# Side-chain substitutions in a minibinder for a molybdopterin synthase subunit

The target was the molybdopterin synthase sulfur carrier subunit from Verrucomicrobiota.

Target sequence: MNSEERTVRLLLFAQARELLGFREHWVSVRAEETPREILERIAPGFFEKIPGARVSLDLEYCSWDAPVGDADEMAVLPPVSGG

Starting binder sequence: SIDVLNEMIDFIQENAGEDPADVERRSYERVDELQRIAAAEAAADPDETPAAAERRAERDKKIFELMLKQFLEQHQ

In silico complex, binder last:
Amino acid sequence: MNSEERTVRLLLFAQARELLGFREHWVSVRAEETPREILERIAPGFFEKIPGARVSLDLEYCSWDAPVGDADEMAVLPPVSGG
Amino acid sequence: SIDVLNEMIDFIQENAGEDPADVERRSYERVDELQRIAAAEAAADPDETPAAAERRAERDKKIFELMLKQFLEQHQ
Repeated sequence: MNSEERTVRLLLFAQARELLGFREHWVSVRAEETPREILERIAPGFFEKIPGARVSLDLEYCSWDAPVGDADEMAVLPPVSGG
Repeated sequence: SIDVLNEMIDFIQENAGEDPADVERRSYERVDELQRIAAAEAAADPDETPAAAERRAERDKKIFELMLKQFLEQHQ
């Protein structure tokens, strides 16, 4: 398995920003990593505390389980539906 | 200073039970108002360049539009 580390800018808003204590942070990632894997290692317990959060890569929504690939920016967006 | 995206997240969540077309219209009206306030704050800040303020405003607007699209898709 051949993985080169690269850097992605992680953007946080609302409850995620409050929970983690930063608005943006540069994170080392591998292209085959998924946003879920990245968040679980950076912020263990994140998904229990903010269920329903969504993710975008380079300003387009994506699956939590799609590889981060070549993206430069990952945004974690809070849920917006009221139920 | 004003946090446009946090304000818009709160706005959409607080109004999520209303008619989606009204939420969409009012969200655009509200984000425009908040962006005018943010621009005025940036213009008054000697440590912020106009280019940096414009880049932030553009990014905030794009992220707001993603959140609004998610809301509209979930409610029709």

All structures and binding effects described here were predicted by computation, and none was measured.

## Step 1. M67V

The binder substitution M67V was predicted to be tolerated. Met67, in helix 3, had only grazed the target's Tyr61 and Val80, whereas valine rested against its Leu77 and Val80. Elsewhere, binder Asp60 gained a salt bridge with target Arg23. Either hydrophobic side chain apparently suited this nonpolar patch, and the starting design remained the best so far.

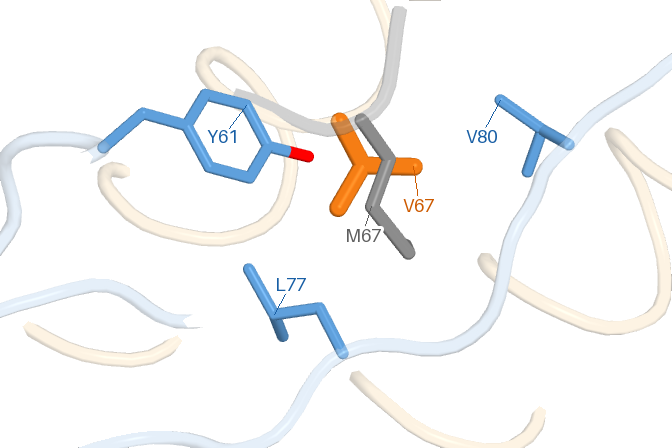
M67V is shown with the old side chain in gray, the new one in orange, and target Tyr61, Leu77 and Val80 in blue. Throughout, dashed lines are the polar contacts of just the one model drawn; the discussion ignores those that don't recur across predictions.

## Step 2. L5A

With L5A, predicted binding was far stronger. Both leucine and alanine at this helix 1 position touched target Phe13, but contacts shifted elsewhere. Binder Gln13 gained a hydrogen bond to target Gln15, and binder Arg59 and Leu66 reached target Leu59 and Leu77, respectively, while binder Gln70 and His75 lost some packing. The smaller side chain may have let the binder settle more comfortably around Phe13. L5A was carried forward.

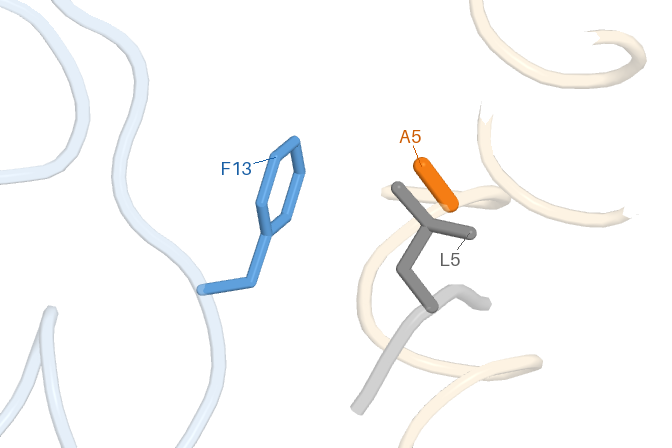
L5A is shown beside target Phe13.

## Step 3. K69Q

The K69Q variant scored level with the best design so far. Lys69 in helix 3 had made no lasting contact with the target. Glutamine lay against target Tyr61, and binder Ile12 met target Val80. These additions seemed to contribute little, and the substitution was not kept.

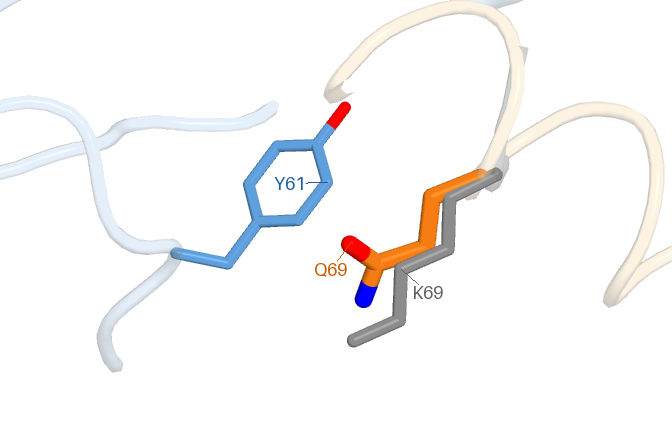
K69Q appears next to target Tyr61.

## Step 4. K62I

K62I was expected to leave affinity essentially unchanged. Isoleucine leaned on target Leu59 from helix 3, just as lysine had. The hydrocarbon portion of lysine probably already supplied the nonpolar surface that this contact needed, with its charge playing little part. Lys62 stayed.

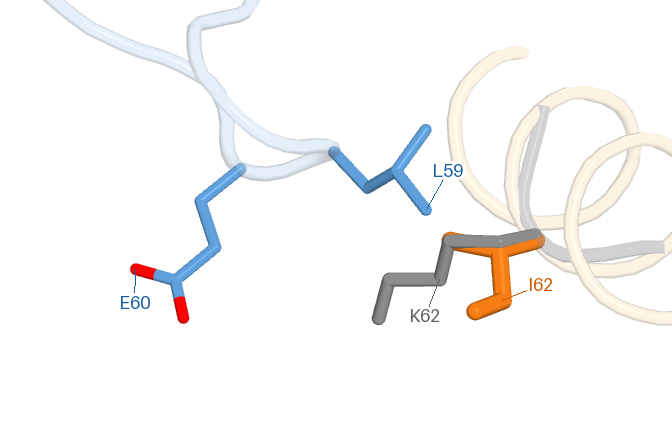
K62I is drawn with target Leu59 and Glu60.

## Step 5. Q70F

Q70F was predicted to be tolerated, without benefit. In helix 3, Gln70 had hydrogen-bonded to target Tyr61 and to the backbone of target Val80. Phenylalanine could form neither bond and instead lay across the target's Arg54, Pro79 and Val80. Among other shifts, binder Glu73 paired with target Arg54, while binder Leu66 left target Leu77. The gains may simply have balanced the losses, and the substitution was not adopted.

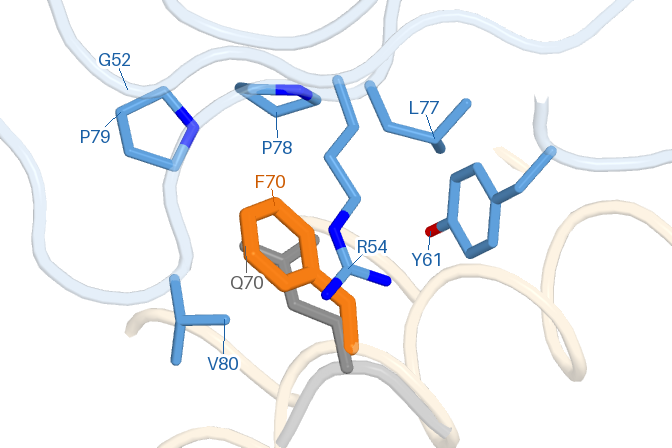
Q70F is shown among target residues including Arg54, Tyr61, Pro79 and Val80.

## Step 6. R59D

The R59D variant was predicted to bind worse. Arg59 in helix 3 had touched the target's Leu11 and Leu59 and formed a salt bridge with its Glu73, despite lying near its positively charged Arg9. Aspartate paired with Arg9 but faced like charges in target Glu24 and Glu73, and it gave up the leucine contacts. Lost packing and new repulsion plausibly outweighed the salt bridges gained here and elsewhere. Arg59 was retained.

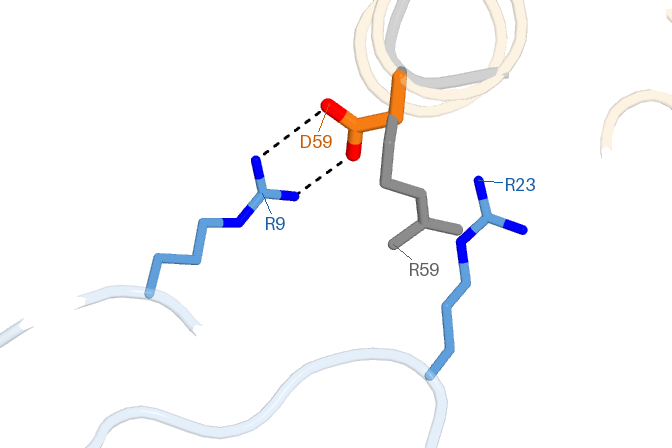
R59D is shown near target Arg9 and Arg23, with the old binder superimposed on the new pose.

## Step 7. A5G

Predicted binding was about the same with A5G. Removing the methyl group left only a glancing contact with target Phe13. This suggested that alanine's advantage over leucine had come from reduced bulk more than from its own contact with the ring. Ala5 remained in place.

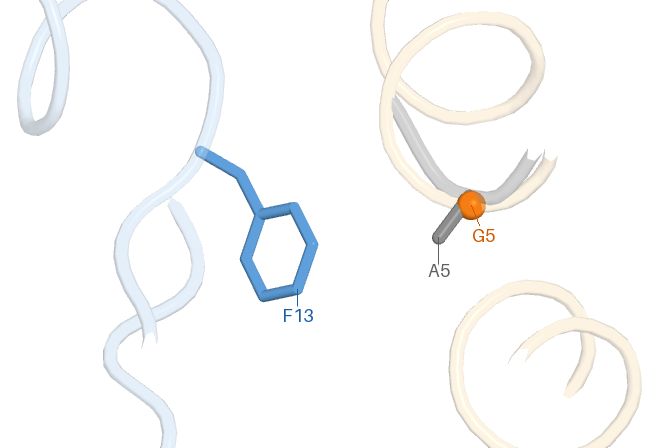
A5G appears alongside target Phe13.

## Step 8. I9E

I9E was predicted to be severely damaging. Ile9 in helix 1 had nestled against the target's Phe13 and Pro78. Glutamate still touched Phe13 and gained a hydrogen bond to the backbone of target Ala14 and a salt bridge with target Arg17. However, the Pro78 contact disappeared, as did the hydrogen bonds from binder Asn6 to Ala14 and from binder Gln13 to target Gln15. The new polar contacts probably could not repay the cost of placing a charge in a nonpolar site and displacing its neighbors. Ile9 was kept.

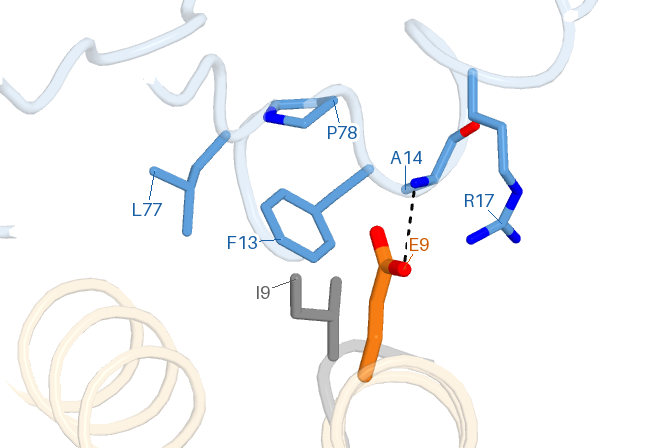
I9E is drawn with target Phe13, Ala14, Arg17, Leu77 and Pro78.

## Step 9. N6L

N6L was expected to reduce affinity. Asn6 in helix 1 had rested on target Phe13 and hydrogen-bonded to the backbone of target Ala14. Leucine, whose side chain has no polar group, merely brushed the target's Ala14 and Arg17, and binder Gln13 lost its bond to target Gln15. Hydrogen bonding at position 6 therefore seemed to help seat the helix. The substitution was dropped.

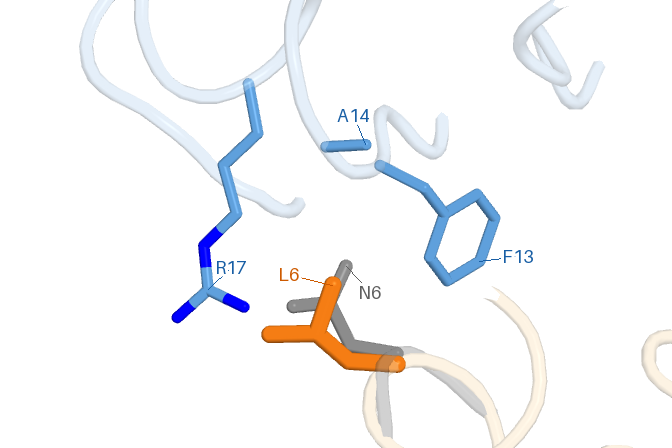
N6L is shown facing target Phe13, Ala14 and Arg17.

## Step 10. E58Y+Q70M

The combination E58Y+Q70M scored above the best design so far. Both positions lay in helix 3. Glu58 had lacked a consistent partner, whereas tyrosine reached target Leu59, which binder Arg59 no longer touched. Met70 exchanged the glutamine's hydrogen bonds for packing against the target's Arg54, Tyr61, Pro79 and Val80. Broader nonpolar coverage was a plausible cause, although the gain could not be assigned to either substitution alone. Both were carried forward.

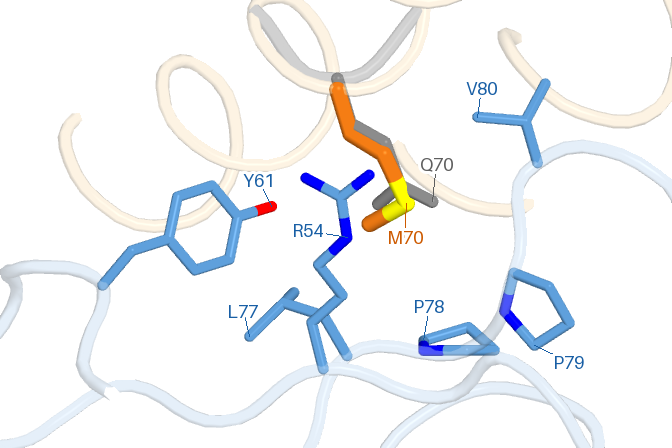
Q70M is shown among target residues including Arg54, Tyr61, Pro79 and Val80.

## Step 11. K69Q

Repeated in the design carrying Tyr58 and Met70, K69Q was again predicted to be neutral. Glutamine once more touched target Tyr61 where lysine had no stable contact, supporting the inference that this interaction added little. Lys69 stayed.

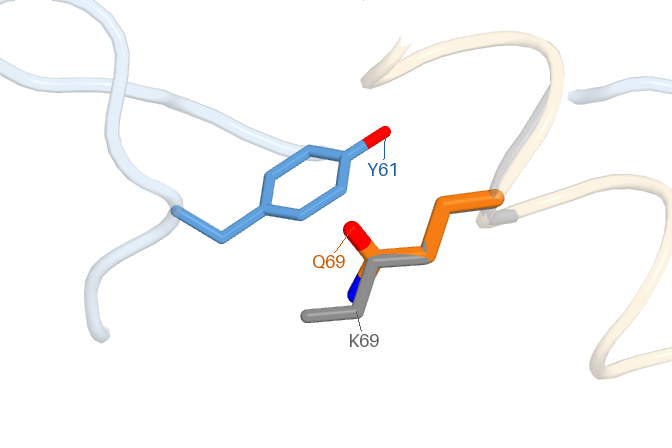
K69Q is drawn beside target Tyr61.

## Step 12. I9V+Q13S

Predicted binding was much weaker with I9V+Q13S. Valine held on to target Phe13 but no longer reached target Pro78. Gln13 had hydrogen-bonded to the target's Gln15 and Pro79 backbone while lying against its Val80, and serine maintained none of these interactions. Binder Met70 also lost contact with Pro79. Both helix 1 replacements were probably too short for their partners, though their separate costs were unresolved. Neither was kept.

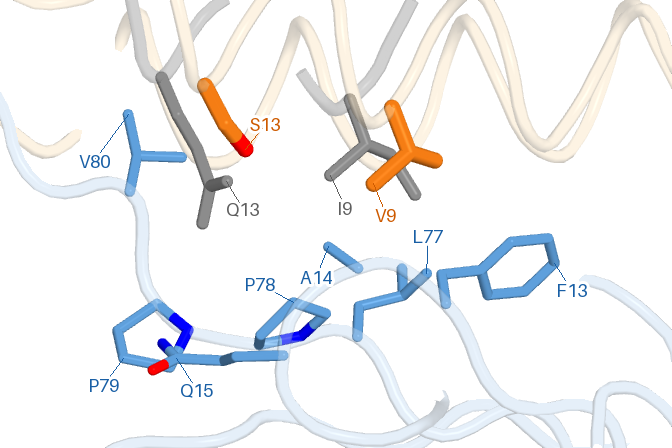
I9V+Q13S is shown with target residues including Phe13, Gln15, Pro78, Pro79 and Val80.

## Step 13. D10I

D10I was predicted to be advantageous. Aspartate and isoleucine alike only skimmed target Ala14 from helix 1, so the direct contacts did not explain the result. Elsewhere, binder Asn6 gained contact with target Arg17, binder Met67 met target Leu77, and binder Arg59 no longer lay near the like charge of target Arg23. The benefit may thus have been indirect. This variant became the best design so far.

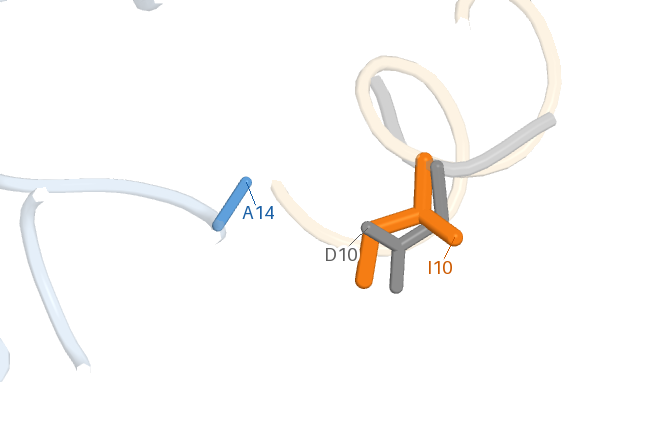
D10I appears near target Ala14.

## Step 14. I9W+R59V

The I9W+R59V variant scored below the best design so far. Tryptophan lay against the target's Ala14 and Gln15 instead of its Phe13 and Pro78, perhaps because the ring was too large for the isoleucine's site. Binder Asn6 lost its packing, and binder Gln13 its bond to Gln15. Val59 avoided the repulsion from target Arg9 but scarcely reached target Leu11. Either substitution could have been responsible, and both were discarded.

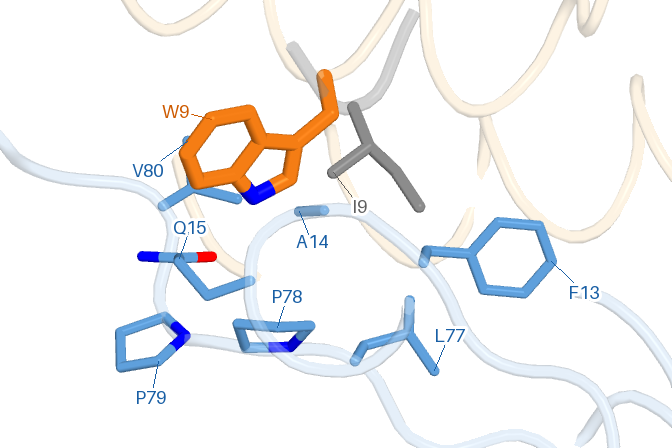
I9W is drawn among target residues including Phe13, Ala14, Gln15 and Pro78.

## Step 15. K62F

K62F was predicted to be damaging. Phenylalanine kept the contact with target Leu59 and added target Glu60. At the same time, binder Ile63 and Leu66 both parted from Leu59, and binder Met67 left target Leu77. Since isoleucine had been tolerated here, the likely difficulty was the bulk of the ring, which may have held neighboring side chains away from the target. Lys62 was retained.

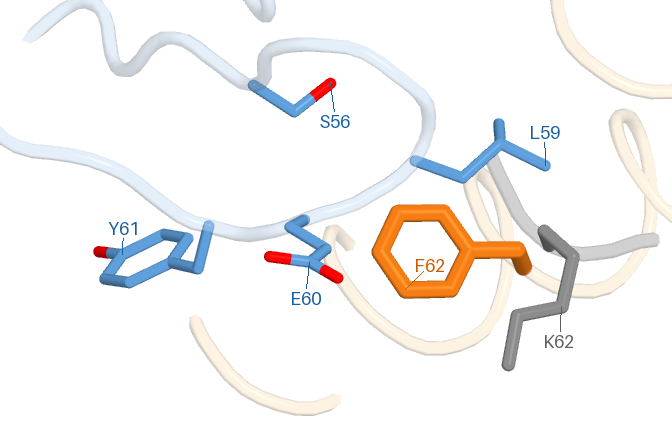
K62F is shown with target Ser56, Leu59, Glu60 and Tyr61.

## Step 16. L66I

With L66I, the design was predicted to bind worse. Both isomers contacted the target's Leu59, Tyr61 and Leu77 from helix 3, but only with leucine did the binder backbone hydrogen-bond to Tyr61. The salt bridge from binder Glu73 to target Arg54 also disappeared, and binder Met70 replaced Met67 against Leu77. Branching closer to the backbone may have shifted the helix enough to disturb these interactions. Leu66 stayed.

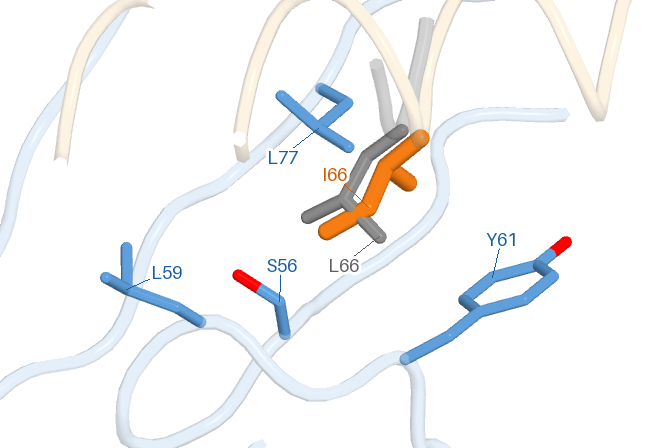
L66I appears with target Ser56, Leu59, Tyr61 and Leu77.

## Step 17. A5L+I10Y

A5L+I10Y was expected to reduce affinity sharply. Leu5 touched target Phe13, as alanine had. Tyr10 made fuller contact with target Ala14 than isoleucine had and hydrogen-bonded to target Glu18, but binder Asn6 lost its packing against the target's Phe13 and Arg17. Step 2 made the restored leucine a likely contributor, while the effect of tyrosine alone remained unknown. Neither substitution was carried forward.

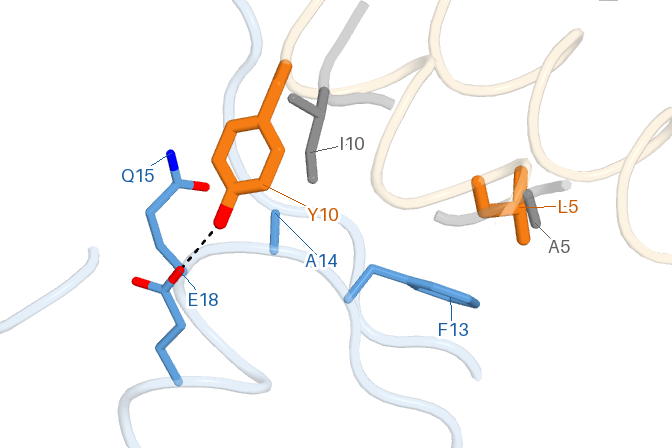
A5L+I10Y is shown with target Phe13, Ala14, Gln15 and Glu18.

## Step 18. N6D

N6D was predicted to be tolerated. Unlike leucine, aspartate preserved both the contact with target Phe13 and the hydrogen bond to the backbone of target Ala14. It also formed salt bridges with the target's Arg17 and Arg23, while binder Met67 lost target Leu77. The charge pairs brought no net predicted gain, possibly because forming them required shedding bound water. Asn6 was kept.

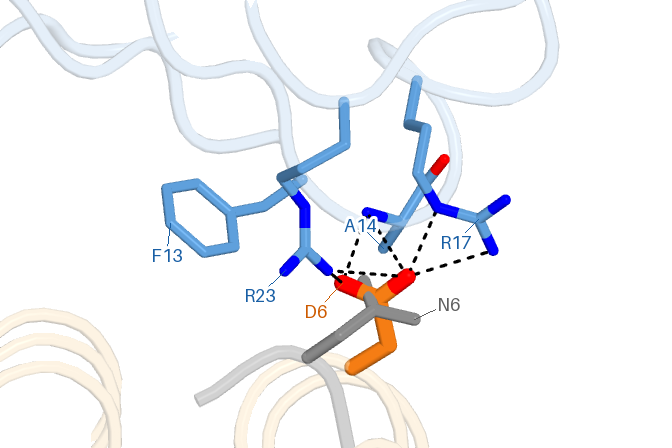
N6D is drawn with target Phe13, Ala14, Arg17 and Arg23.

## The final design

The best design overall was that of step 13, which carried L5A+D10I+E58Y+Q70M. It was predicted to bind far better than the starting design, and its interface was modeled with confidence.

Final binder sequence: SIDVANEMIIFIQENAGEDPADVERRSYERVDELQRIAAAEAAADPDETPAAAERRAYRDKKIFELMLKMFLEQHQ

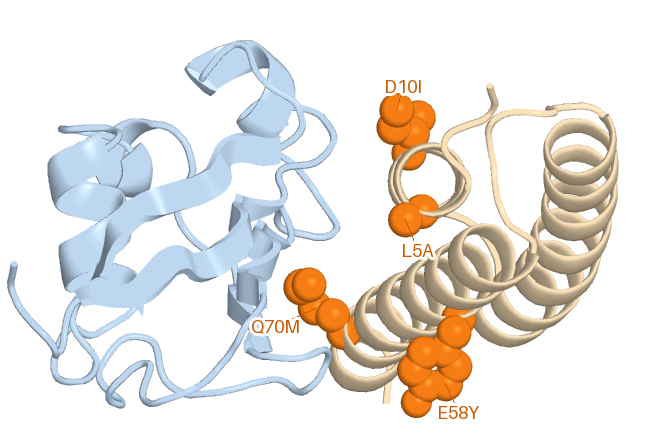
The whole final complex is shown with the target in pale blue, the binder in pale orange, and the side chains that differ from the start as orange spheres.

## What the predictions favored

On binder helix 1, the predictions favored a close fit around target Phe13. This meant a small residue at position 5, alanine or glycine, and isoleucine at position 9 to span the target's Phe13 and Pro78. Position 6 suited asparagine or aspartate, both of which bonded to the backbone of target Ala14. Gln13 supplied hydrogen bonds to the target's Gln15 and Pro79, although its contribution was never isolated. Isoleucine was preferred to aspartate at position 10, for no clear local reason.

On helix 3, they favored largely nonpolar coverage of the target's Leu59, Tyr61, Leu77 and Val80. Binder Ile63 and Leu66 lay at its center, with lysine or isoleucine accepted at position 62 and methionine or valine at position 67. Tyr58 and Met70 were favored as a pair, and arginine, which reached target Leu11, was preferred to aspartate at position 59.

The predictions argued against leucine at binder positions 5 and 6, glutamate at 9, aspartate at 59, phenylalanine at 62 and isoleucine at 66, and against shortening positions 9 and 13 together. Added salt bridges did not reliably improve predicted binding, and every variant that lost the contact between position 9 and target Pro78 was predicted to bind worse.